The target is a type II toxin-antitoxin system YhaV family toxin from Photobacterium.

Target sequence: MNVFEVNGYGLYALKIFNMEYRRLQAQADKLISKAEKLYAQGKVELAEQTLSKPAVKLFEAVRYITLNTVPANPNDKGFRLGNNMLGKKFNDWRRVKRKTLPDRYRLFFRFNSTPPKSIVYAWLNDETCLRKEGARTDAYHVFKGKLEAKKVPNSWDDLIAEAVALELNVEPKDGTTE

Starting minibinder: EEERFEELLRAMKEIFEKLFKASGSNKEDVKRIFRRIVRYRFGVKVDDEFFERMYYEVKREERRN

Modelled complex:
Amino acid sequence: MNVFEVNGYGLYALKIFNMEYRRLQAQADKLISKAEKLYAQGKVELAEQTLSKPAVKLFEAVRYITLNTVPANPNDKGFRLGNNMLGKKFNDWRRVKRKTLPDRYRLFFRFNSTPPKSIVYAWLNDETCLRKEGARTDAYHVFKGKLEAKKVPNSWDDLIAEAVALELNVEPKDGTTE
Amino acid sequence: EEERFEELLRAMKEIFEKLFKASGSNKEDVKRIFRRIVRYRFGVKVDDEFFERMYYEVKREERRN
């Protein structure tokens, strides 16, 4: 199994994260192809409008975050949760908010800097569970439920054992091929 | 490590060449579109210096023929 490495961290994901990653990419790929075609026809403004659609911006942000923002410093204090968000039991979890990620989206991950250094991307919420404080569908409420139900493993050993390689789905000959 | 970097650069250059050939002579349009597509596909940020080097490299190669 070939695992992409950035800044010494092997990049992994839970299957539920890779499923959402694939879904978002598939939606955006259609728009990218449209923009490339429009550009080739000389319709530059239409191509730019197409690239500015929410589906493209969402996946563009997720791609950049998973390959750059998190691996650059997964221990950044801005990724830490307060004890009250998921509860003290789950306070080792990290999440990305903002950082070009659209409002109300949260990307949850954990990492280990003990060799072999690893990052596991666990879950990104979708439009059915956007961040909304107090709501039963709130992203943190939903993720906490997954942890309590053990649908997302909390221990590092269980998490890394369940994780698979982060699916990049890029053109051939990037760091995912050896 | 350097081989992966070279493969990335080659893929980026292919994208650039397609855009360059499709563009009239508007360098800024190529720059804006190239940066978005590369960021989307590879999660890579193209700065101005990198773009300038690639633009003139490809333009020089075109003129040598």

Every structure and every effect on binding described here is a computational prediction, not a measurement.

We begin with three replacements in the binder, R4→H, L19→R and R32→E, and this variant is predicted to bind far worse than the start. Originally, L19 rests against target Y39 and R32 forms a salt bridge with target E48. The variant cannot be placed reliably, so we can only infer the cause: a glutamate facing E48 would turn attraction into repulsion. The starting design remains the current lead.

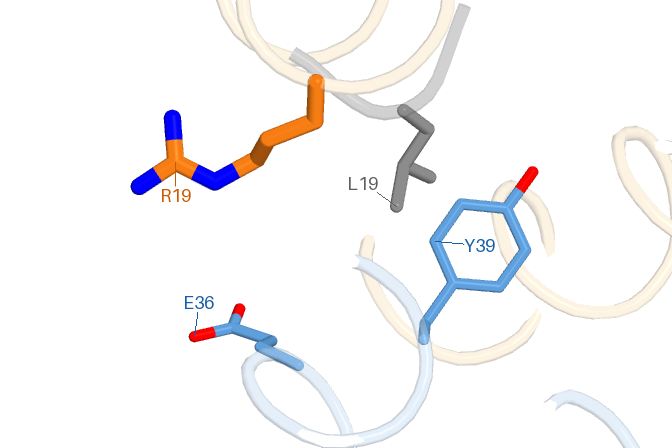
L19→R near target E36 and Y39, with the variant laid onto the earlier pose, the old side chain gray, the new one orange and target residues blue. The close-ups each come from a single predicted structure, whose polar contacts are dashed; the text counts only contacts that most of the models share.

R32→Q with R39→Q is expected to reduce affinity sharply. The two arginines pair with target E48 and E60, respectively, and neutral glutamines cannot form those salt bridges. No dependable complex emerges, and we cannot tell which loss matters more.

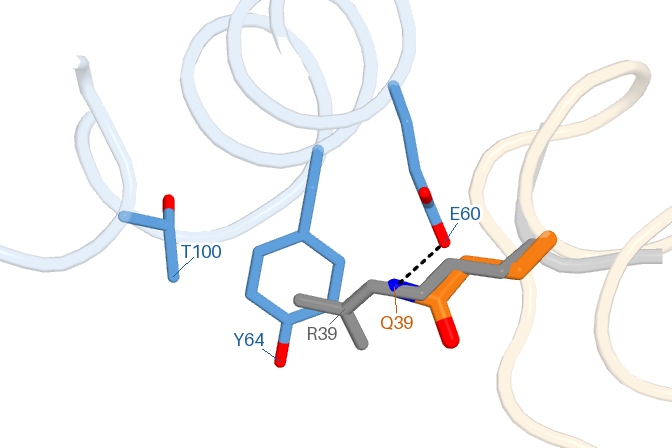
R39→Q beside target E60, Y64 and T100.

Next come E7→K and I33→V, and the variant comes out ahead in the prediction. Binder position 7 has no lasting contact before or after. The smaller valine still sits against target Y39 and E48 but no longer reaches L51, so the contacts do not explain the gain. Both replacements enter the current lead.

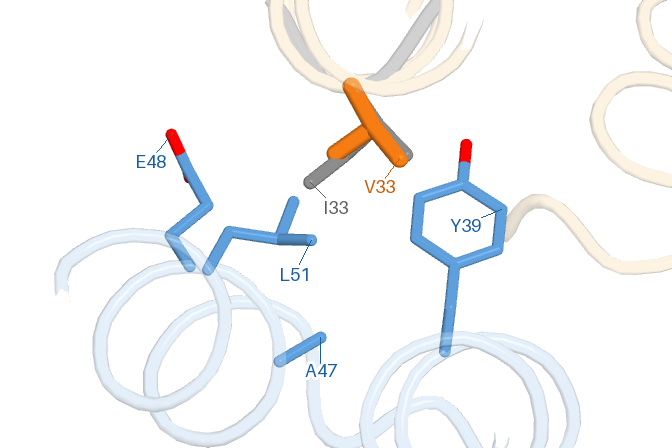
I33→V among target Y39, A47, E48 and L51.

Combining A11→H and V30→A gives what is expected to be a much weaker binder. In the binder's first helix, A11 touches target P172, whereas histidine lies against E171 and hydrogen-bonds to it. A30 makes a backbone hydrogen bond to target Y39. The cause is unclear, but new hydrogen bonds evidently do not guarantee a better design.

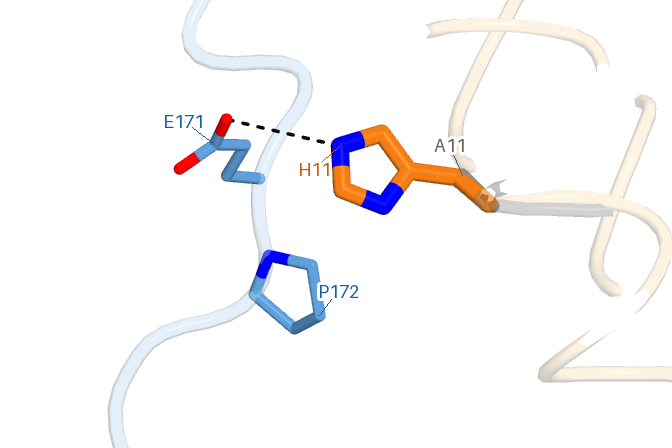
A11→H next to target E171 and P172.

The pair D29→N and R41→V is strongly disfavored by the calculation. Binder D29 touches target V44 and lies near the like-charged E48, so neutralizing it looks harmless. Valine, however, cannot reproduce the salt bridge from R41 to target E36, and it suits a helix less well. That may be the cost, though there is no trustworthy pose to inspect.

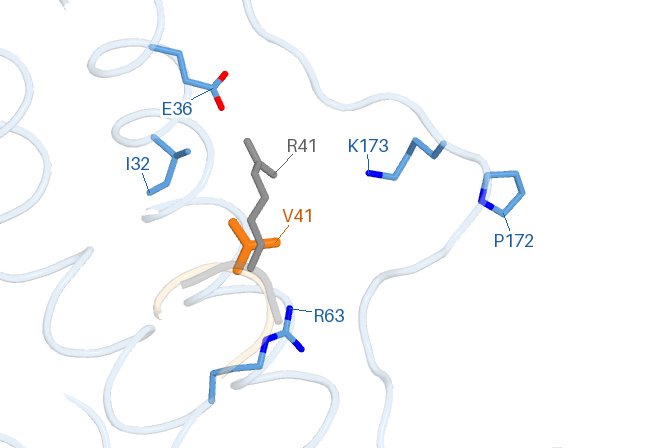
R41→V with target I32, E36, R63, P172 and K173.

Now take D29→K, R36→E and I37→L. Together they are predicted to bind far worse, with no convincing placement on the target. In the current lead, I37 touches target E36, while R36 hydrogen-bonds to the backbone of target L51 and pairs with E60. Reversing that arginine's charge plausibly outweighs any attraction between the new lysine and target E48.

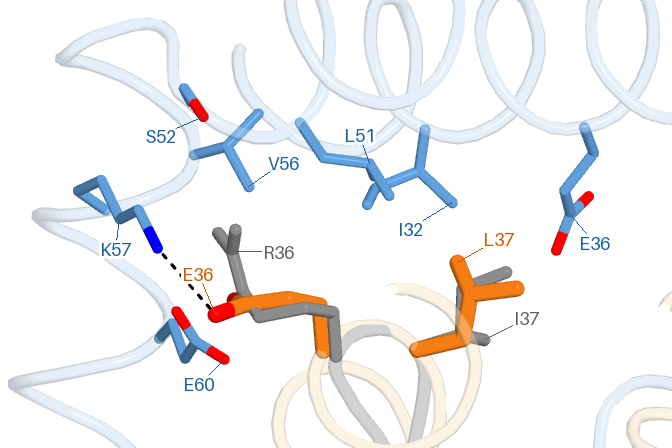
R36→E and I37→L near target I32, E36, L51 and E60.

With K18→Y and R41→M, the variant falls far behind in the prediction. Binder position 18 only grazes the target either way. Methionine keeps the backbone hydrogen bond to target R63 but loses the salt bridge to E36, and binder S23 and Y40 each lose some packing. As with valine, a purely nonpolar side chain seems a poor fit beside target E36.

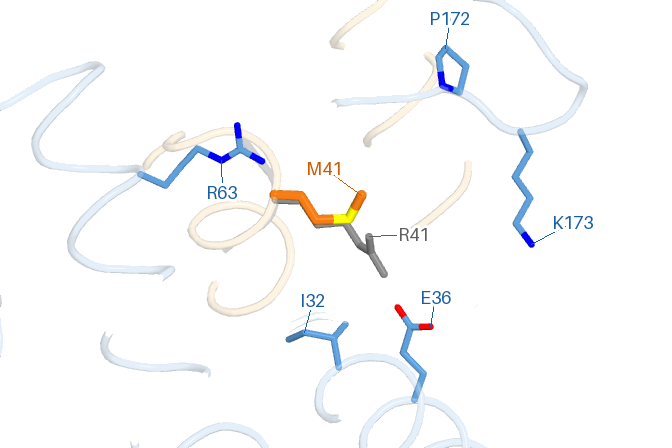
R41→M surrounded by target I32, E36, R63, P172 and K173.

I37→L returns alongside Y56→E, and this combination is expected to enhance affinity. Binder position 56 makes no steady contact. Where isoleucine lay against the charged target E36, leucine meets I32, arguably a better hydrophobic match. Binder S25 also gains packing and a hydrogen bond with target Y39, while A22, S23 and G43 give up contacts. We carry both replacements forward, unable to credit either alone.

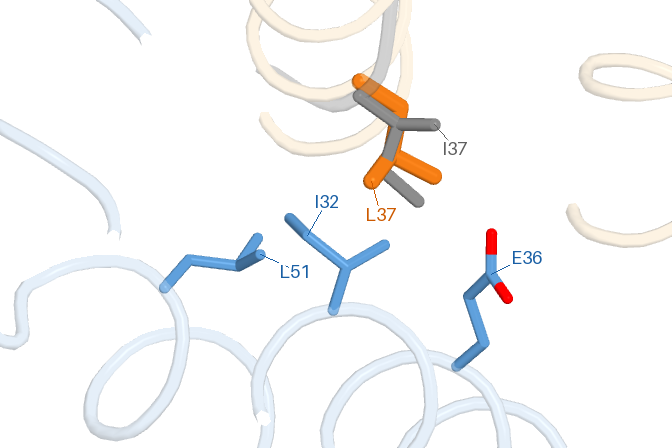
I37→L beside target I32, E36 and L51.

What about K27→R with R41→Y? Predicted binding is essentially unchanged. Binder position 27 does not engage the target. Tyrosine keeps the backbone bond to target R63, leans on I32 and hydrogen-bonds to E36. Unlike valine or methionine, it offers that glutamate a polar partner, which may be why it is tolerated. The current lead stays as it is.

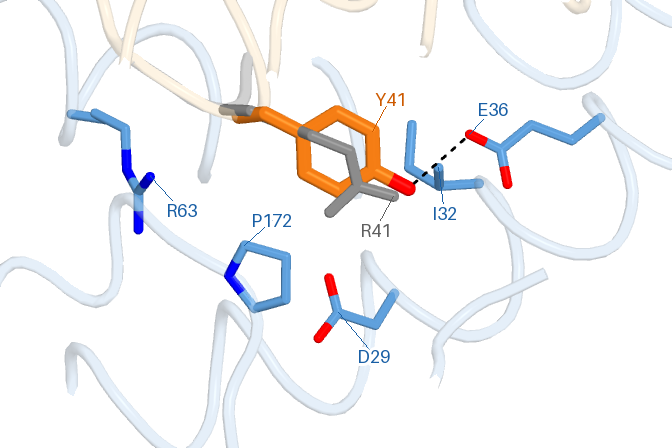
R41→Y with target D29, I32, E36, R63 and P172.

The calculation, given R4→Q and V33→P, disfavors the variant heavily. Binder position 4 moves from target F4 to L168, and proline keeps target Y39 but loses E48. The binder shifts, making some new contacts while its A22 and S25 let go of Y39. Proline lacks the amide hydrogen that a helix needs, so distortion of the second helix is a reasonable suspicion.

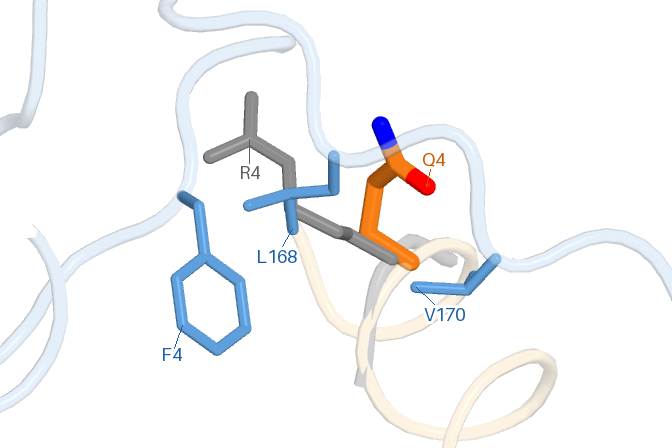
R4→Q near target F4, L168 and V170, with the old binder laid onto the new pose.

D29→M plus R32→K is expected to make a far weaker binder. Methionine removes a negative charge near target E48, and lysine could in principle preserve the salt bridge to it, yet no reliable complex is found. Perhaps arginine's reach and broad charged group matter, or methionine fits poorly by target V44.

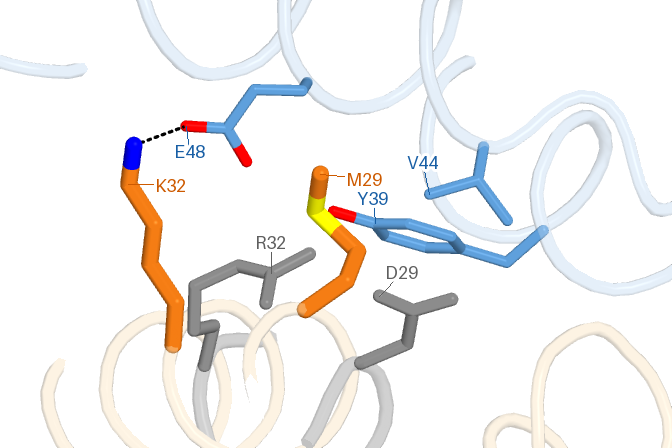
D29→M and R32→K facing target Y39, V44 and E48.

A variant carrying R4→K, R32→W and Y40→Q also comes out far behind in the prediction, and its position on the target is uncertain. Tryptophan cannot form the salt bridge to target E48. Binder Y40 nestles among target A28, I32, F59 and E60 and hydrogen-bonds to D29, and a flexible glutamine probably fills that space less well than a ring.

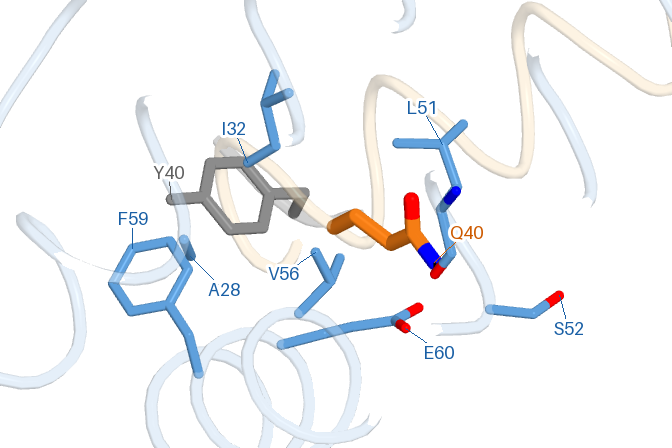
Y40→Q with nearby target residues including A28, I32, F59 and E60.

Now consider S23→P, R39→L and Y40→H: this variant is predicted to bind better. Here the proline is in a loop and only brushes the target. Leucine gives up the salt bridge to target E60 but still lies against E60 and Y64, suggesting that charge is dispensable at position 39. Histidine keeps a ring against target A28, I32 and F59, along with hydrogen bonds to D29 and R63, though it loses tyrosine's bonds to the target backbone. Binder V33 and L37 also pick up target L51 and E36, respectively. All three replacements join the current lead, their separate contributions unknown.

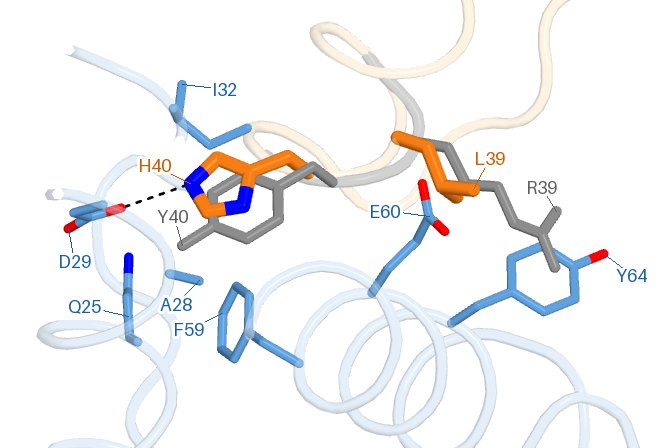
Y40→H and R39→L among target A28, D29, I32, F59, E60 and Y64.

L39→A with R41→Y leaves the expected affinity about the same. Alanine retains target E60 but loses Y64. Binder R41 by now holds only its backbone bond to target R63, and tyrosine adds packing with I32 and E36 and a hydrogen bond to E36. The loss and gain may cancel, and neither replacement is kept.

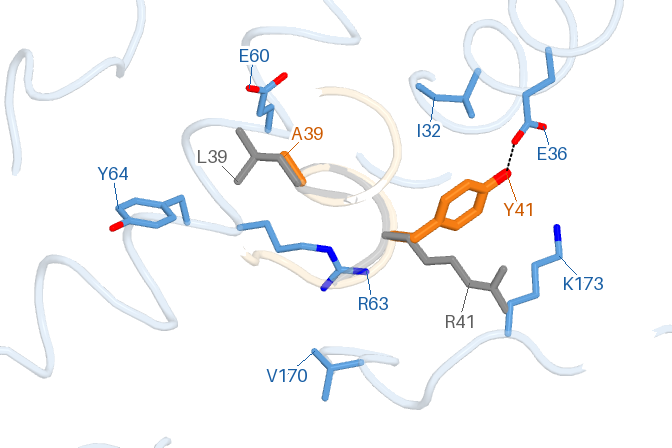
R41→Y and L39→A near target I32, E36, E60, R63 and Y64.

Introducing R4→W, A22→V and R36→W is expected to reduce affinity greatly, and no credible arrangement results. In the current lead, R4 hardly reaches the target, A22 touches target Y39, and R36 links target L51 and E60. A bulky, neutral tryptophan is unlikely to do that arginine's job, although the other replacements could contribute.

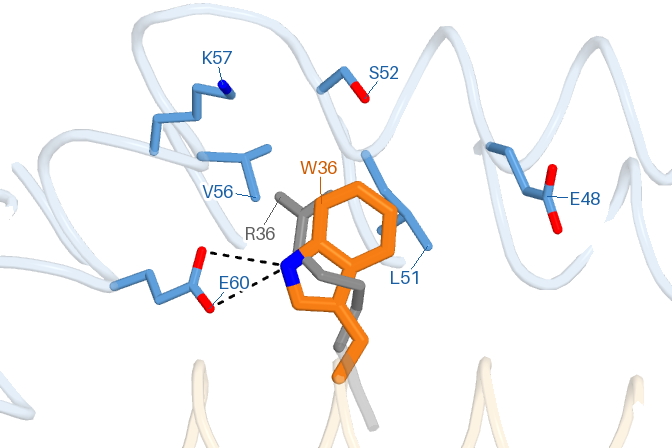
R36→W beside target E48, L51, S52, V56, K57 and E60.

The best design overall carries E7→K, S23→P, I33→V, I37→L, R39→L, Y40→H and Y56→E, and it is predicted to bind far better than the start, with a confidently modelled interface.

Final sequence: EEERFEKLLRAMKEIFEKLFKAPGSNKEDVKRVFRRLVLHRFGVKVDDEFFERMYEEVKREERRN

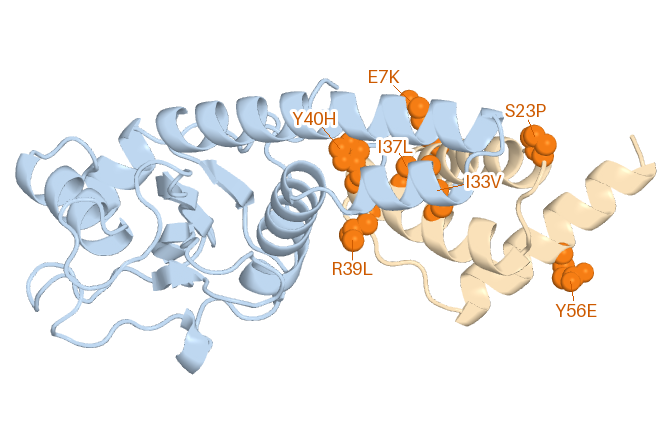
The whole final complex, with the target pale blue, the binder pale orange and side chains that differ from the start as orange spheres.

So what does this target want? The predictions favor an interface carried by the binder's second helix, with arginines at 32 and 36 facing target E48 and E60. Around them they favor aliphatic side chains: valine at 33 against target Y39 and L51, leucine at 37 against I32, and leucine at 39 against Y64. Binder position 40 appears to need a ring that can also hydrogen-bond to target D29, while 41 accepts arginine or tyrosine, both with polar ends. Binder L19, A22 and S25 complete the packing around target Y39.

The predictions disfavor variants that replace R32 or R36, put valine or methionine at 41, remove the ring at 40, or bring proline into the second helix. Variants that replace binder D29 also fare badly, despite its like-charged neighbor on the target. Because every replacement comes in company, each of these preferences remains an inference from combinations.